Designing a minibinder against a clostridial DUF3006 protein

A phenylalanine one residue from the end of the chain marks this site on a DUF3006 domain-containing protein from Clostridia. It follows a helix bearing methionines, leucines and basic residues, while charged strand residues form the other side of the site. The binder is a helical protein of 77 residues. All structures are computed, and every effect on binding comes from calculation rather than experiment.

Target sequence: MKYIIDRLEEGLAICETELRKRISVPVSHLPKEVKEGDVLREEEGRFFLDSEETDKRRREMKKKLMDLFE

Starting binder: ELERAARVGLSPESIRKLADFLLSTARSEENRREAEAARSSGDLSRAAVRIFLLMKRINGLTDDDAFEVMGKAVASQ

In silico complex, binder last:
């Protein structure tokens, strides 16, 4: 399942799932240097930074935003 | 960064287009409320700042990406 980091607060990553579920994950349980907007992958109860999906999501969103304007 | 965003000169139409996209891609009620607040703001400079921050939070853009989008919006006005 994919989680998107909404914000970081006092050692916690507040993440949201595709199903509108919100969870708090201790930053100590995450790879270092996570930031807002990063995509996490959950596998067997563990969280990993999905760098490829994070970059892909950013590029797709930027393109869609740019296409709003002529 | 925030001061720069406030001064880019987004029109009400550009704010509406950007806020509508943010609403369509927001995953949480909190983010949807913030995008709606930007859309309905009477203060264009404040709305621009909110949109800048939300593009990073909701859509994962970098500062540079967000400014590129806003620059294109201004150029298209």
């Amino acid at each position: 399942m994919k989680y998107i980091i909404d914000r970081l607060e006092e050692g916690l990553a507040i993440c949201e799932t595709e199903l509108r579920k919100r969870i708090s994950v201790p930053v100590s349980h995450l790879p270092k240097e996570v930031k807002e907007g990063d995509v996490l992958r959950e596998e067997e109860g563990r969280f990993f930074l999905d760098s490829e999906e994070t970059d892909k999501r950013r590029r797709e969103m930027k393109k869609k935003l740019m296409d709003l304007f002529e | 960064e925030l001061e720069r965003a406030a001064r880019v000169g987004l029109s009400p139409e550009s704010i509406r287009k950007l806020a509508d996209f943010l609403l369509s891609t927001a995953r949480s009620e909190e983010n949807r409320r913030e995008a709606e607040a930007a859309r309905s703001s009477g203060d264009l400079s404040r709305a621009a700042v909110r949109i800048f921050l939300l593009m990073k939070r909701i859509n994962g853009l970098t500062d540079d990406d967000a400014f590129e989008v806003m620059g294109k919006a201004v150029a298209s006005q």

In the starting model, the binder's S14, K17, L18, K72 and A73 surround that phenylalanine, the target's F69. Each design below alters the best binder so far, the incumbent, and swaps always refer to binder positions.

The first design, S28D, changes a loop serine that grazes the target's R22. If this swap is applied, binding is predicted to go up. The aspartate lies against the target's D6 and forms a salt bridge with R7, while the binder's N31 gains a hydrogen bond to the D6 backbone. These links probably anchor the loop to the strand, and S28D is kept.

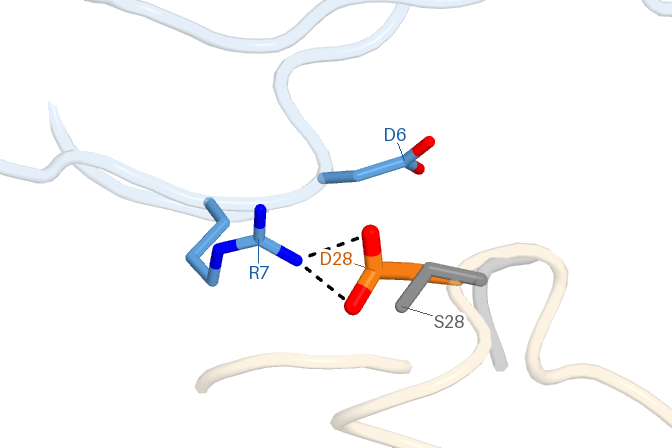
S28D beside the target's D6 and R7, with the old binder overlaid on the new pose, the old side chain gray, the new one orange and target residues blue. Only one of the repeated predictions is pictured each time, with dashes for its possible hydrogen bonds; the text follows the consensus of the predictions, so the two can differ.

N31D alters that asparagine, in the third helix, which bonds to the target's D6 backbone. Seemingly, the variant's predicted affinity is lower than the incumbent's. The bond disappears and little contact with D6 remains, plausibly because aspartate lacks the amide's hydrogen donor and brings negative charge toward another acid.

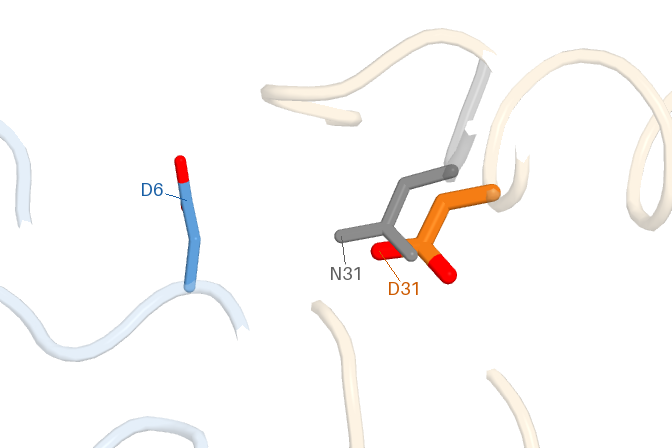
N31D with the target's D6.

A73I enlarges a fifth-helix alanine resting on the target's F69. The variant is modelled as a worse binder than the incumbent. Isoleucine still meets F69, but the binder's S14, F21 and N59 lose contact with the target's F69, M61 and L65, respectively. The extra bulk may wedge the surfaces apart.

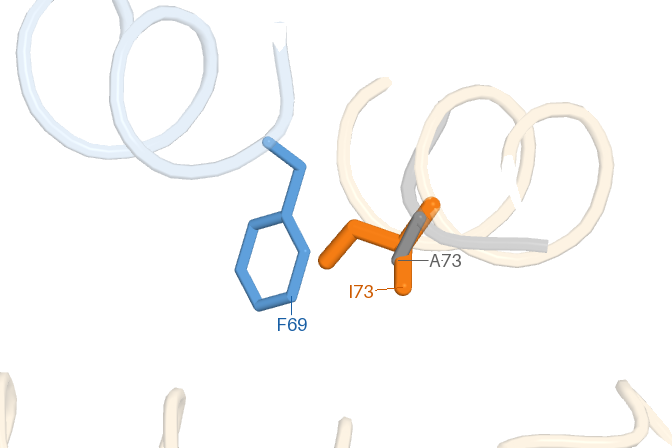
A73I with the target's F69.

N31V/V69L/A73F changes the asparagine bonded to the target's D6, a valine touching its L65 and M66, and the alanine against its F69. Against the incumbent, this variant loses heavily on predicted affinity. No reliable binding arrangement emerges. Crowding and loss of the amide are both possible causes, but the swaps cannot be judged separately.

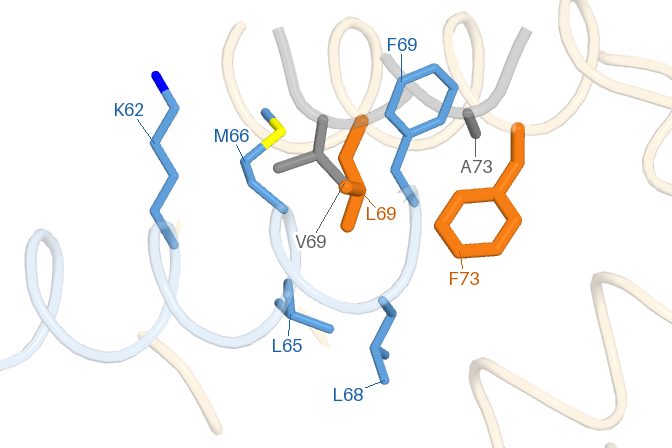
V69L and A73F with the target's K62, L65, M66, L68 and F69.

N59A shortens a fourth-helix asparagine lying against the target's M61 and L65. In its presence, computed binding appears enhanced. Alanine retains the M61 contact, and the binder's R27 now leans on the target's R20. A small nonpolar group probably suits this hydrophobic surface better than an amide. The incumbent becomes S28D/N59A.

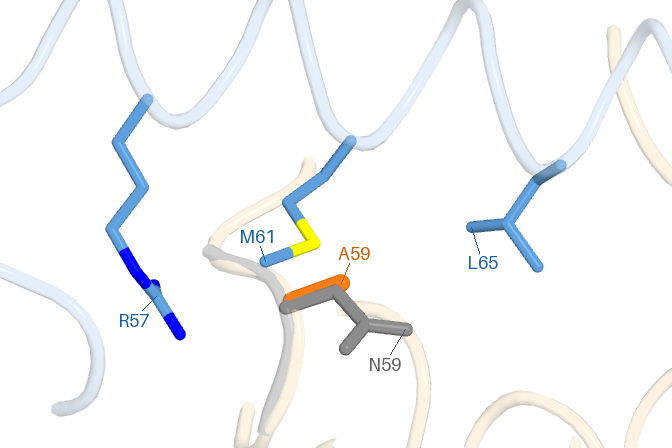
N59A with the target's R57, M61 and L65.

F21Y/K56S/A73L alters a second-helix phenylalanine set among the target's M61, K64, L65 and L68, a lysine skimming its E36, and the alanine beside its F69. If these swaps are applied, binding is expected to fall sharply. The model cannot place the binder with confidence. Bulk at binder position 73 is again suspect, although a hydroxyl among hydrophobic residues could also be costly.

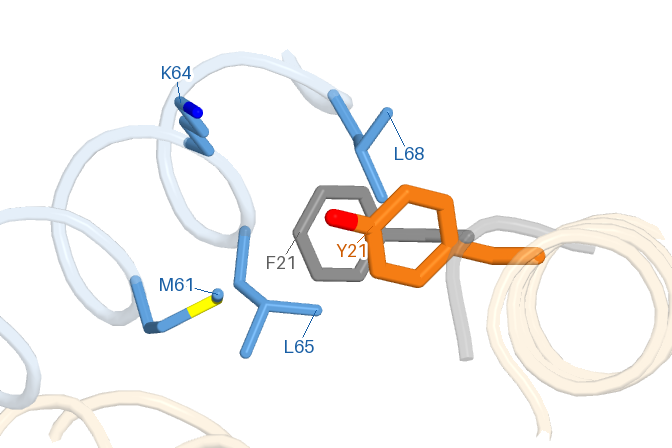
F21Y with the target's M61, K64, L65 and L68, the variant overlaid on the earlier design's pose.

K17R replaces a second-helix lysine that lies along the target's F69. The variant's predicted affinity seems about the same as the incumbent's. Arginine preserves that contact and adds a hydrogen bond to the target's L68 backbone, and the binder's E30 no longer sits near the target's like-charged E9. Neither change brings an evident benefit, and the incumbent stands.

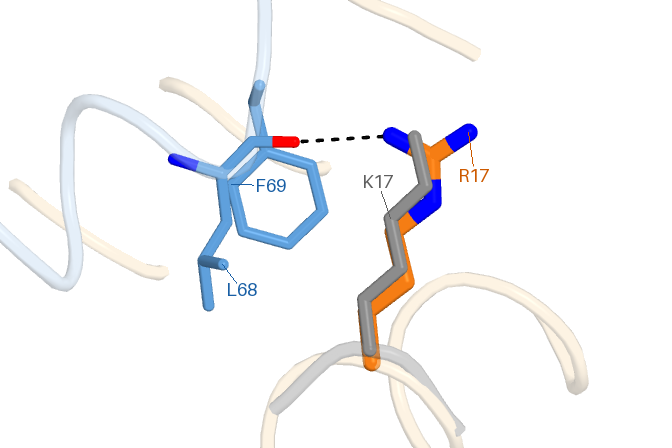
K17R with the target's L68 and F69.

R57N removes a fourth-helix arginine that rests against the target's E36 and forms a salt bridge with it. The variant is predicted to be a far worse binder than the incumbent. Asparagine hardly reaches E36, and the binder's N31 loses its bond to the target's D6. The long, positive side chain seems to steady this whole side of the interface.

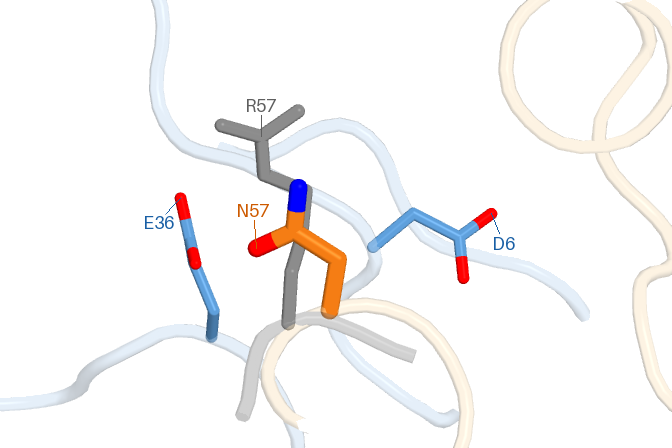
R57N with the target's D6 and E36.

A59R/D65E/E68P changes the alanine on the target's M61 and two fifth-helix acids, D65 paired with the target's R58 and K62, and E68 paired with K62. Against the incumbent, it loses by a wide margin on computed affinity. Both salt bridges to K62 vanish, as does the binder's N31 bond, though the new arginine still touches M61 and the new glutamate pairs with R58. Proline may also distort the helix, but no single swap can be blamed.

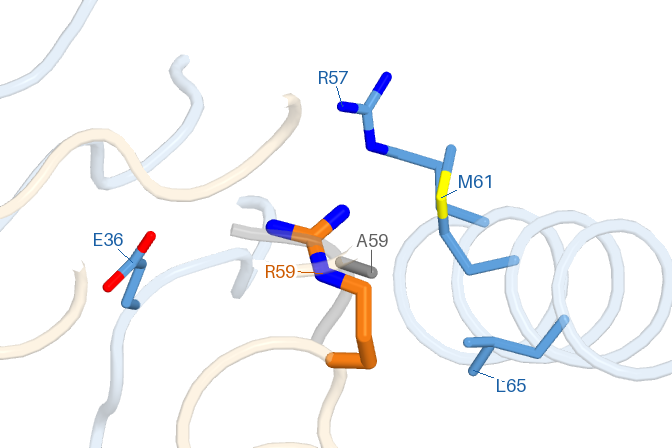
A59R with the target's E36, R57, M61 and L65.

N31S returns to the asparagine bonded to the target's D6 backbone. With this swap, predicted binding appears greatly diminished. Serine makes no lasting target contact, and the binder's R27 stops leaning on the target's R20. Taken with N31D, this suggests that the position needs both the reach and the donor of asparagine.

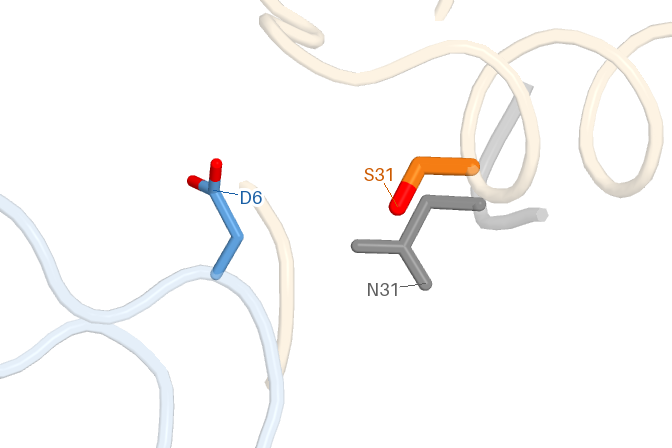
N31S with the target's D6.

K17R/E30V/L53E changes the lysine on the target's F69, a third-helix glutamate paired with its R7 and close to its E9, and a fourth-helix leucine without stable target contact. If these swaps are applied, binding is predicted to rise. Arginine again bonds to the target's L68 backbone, valine rests on R7 with neither the salt bridge nor the repulsion, and the new glutamate stays off the target. K17R alone was neutral, even with that repulsion absent, so the contacts leave the gain unexplained. All three swaps join the incumbent.

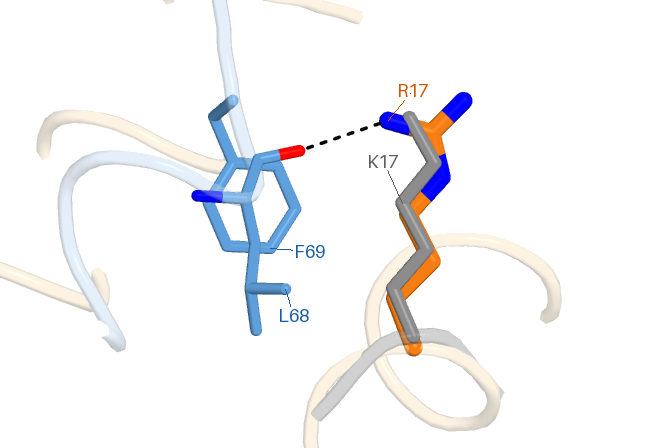
K17R with the target's L68 and F69.

R33A/F52Y/A66V alters residues in the third, fourth and fifth helices, none in steady contact with the target. Its computed affinity seems much the same as the incumbent's. The replacements also stay clear of the target, which probably explains the tolerance, and they are not retained.

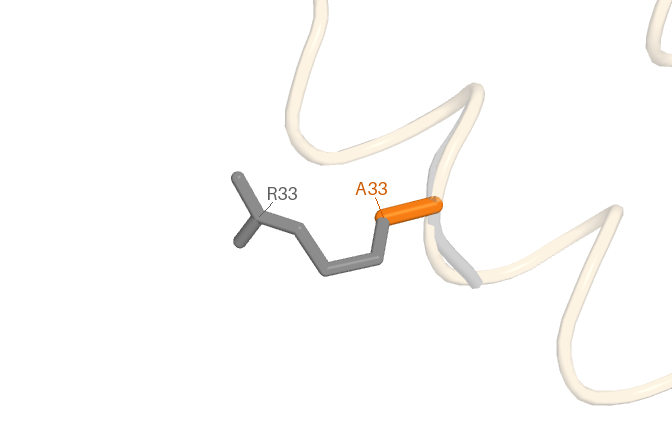
R33A, with no target residue near enough to draw.

T62Q lengthens a loop threonine that brushes the target's R58. The variant is modelled as a worse binder than the incumbent. Glutamine makes fuller contact with R58, so the contacts do not account for the decline; threonine may better support the loop's shape.

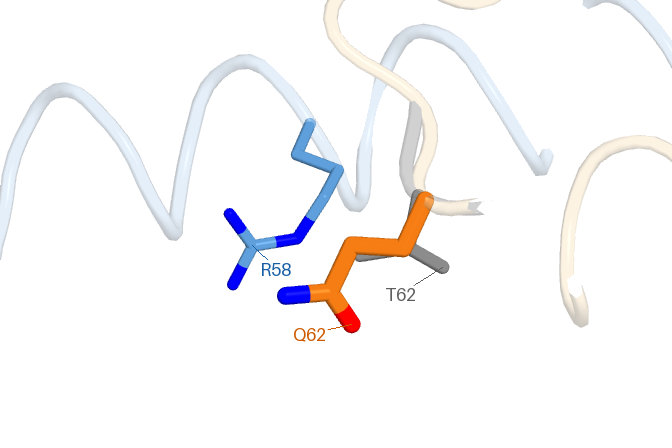
T62Q with the target's R58.

L18F/R57M/A59I changes a leucine against the target's F69, the arginine paired with its E36, and the alanine on its M61. Against the incumbent, it loses badly on predicted affinity. Phenylalanine extends to the target's L65 and L68, and isoleucine adds contact with L65, but methionine offers E36 only a backbone hydrogen bond. The missing salt bridge echoes R57N, although the two bulkier residues may share responsibility.

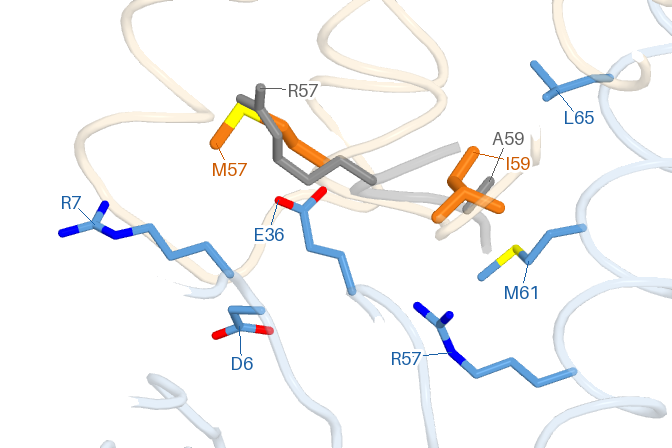
A59I and R57M with the target's D6, R7, E36, R57, M61 and L65.

S76A replaces a fifth-helix serine at the fringe of the target's F69 and E70. In its presence, modelled binding appears essentially unaffected. Alanine is just as peripheral, suggesting that the hydroxyl contributes little, and the incumbent remains.

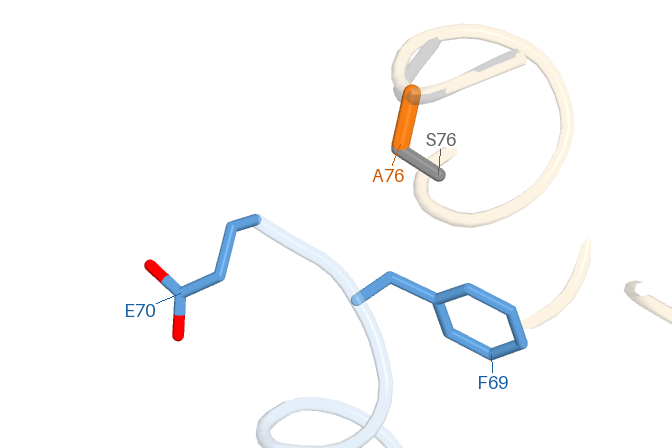
S76A with the target's F69 and E70.

E13D shortens a second-helix glutamate with no persistent target contact. If it is applied, binding is expected to stay roughly flat. Aspartate keeps the charge and likewise stays off the target, and the swap is not adopted.

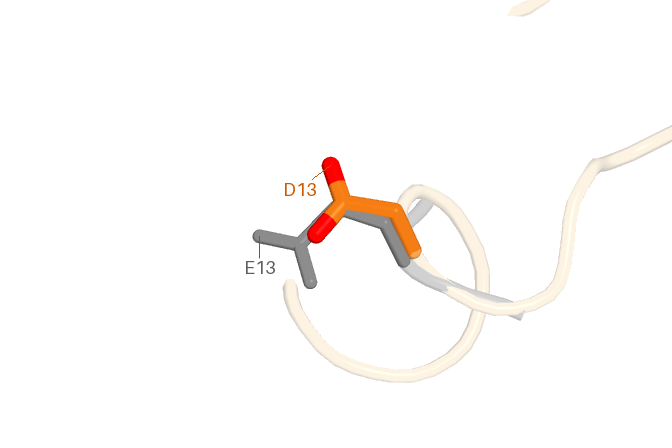
E13D, with no target residue within drawing range.

The best design overall is K17R/S28D/E30V/L53E/N59A, which has a confidently modelled interface and is predicted to bind far better than the starting binder.

Final binder: ELERAARVGLSPESIRRLADFLLSTARDEVNRREAEAARSSGDLSRAAVRIFELMKRIAGLTDDDAFEVMGKAVASQ

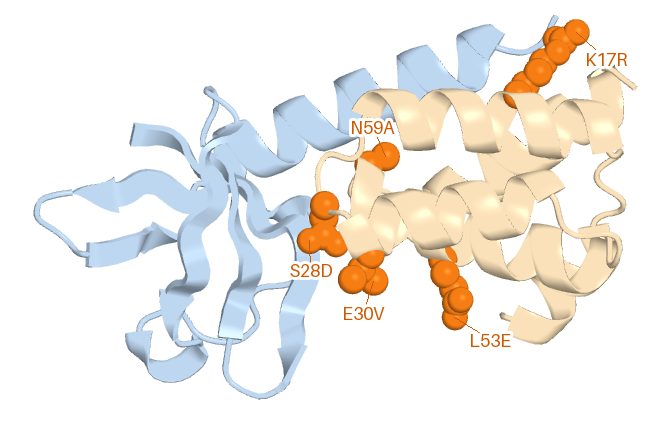
The final complex, with the target pale blue, the binder pale orange and side chains that differ from the start as orange spheres.

The predictions favor a close, uncrowded fit over the target's M61, L65, M66, L68 and F69. The binder supplies it with hydrophobic L18, F21, M55, L61 and V69, alanines at 59 and 73, and long basic side chains at 17 and 72 alongside the target's F69. Around this patch, the predictions favor aspartate at binder position 28 for the target's R7, asparagine at 31 for its D6 backbone, and arginine at 57 for its E36. The binder's acids at 65 and 68 complement the target's R58 and K62, though neither is tested alone. The changes to avoid are added bulk at binder position 73, glutamine at 62, and loss of the amide at 31 or the positive charge at 57.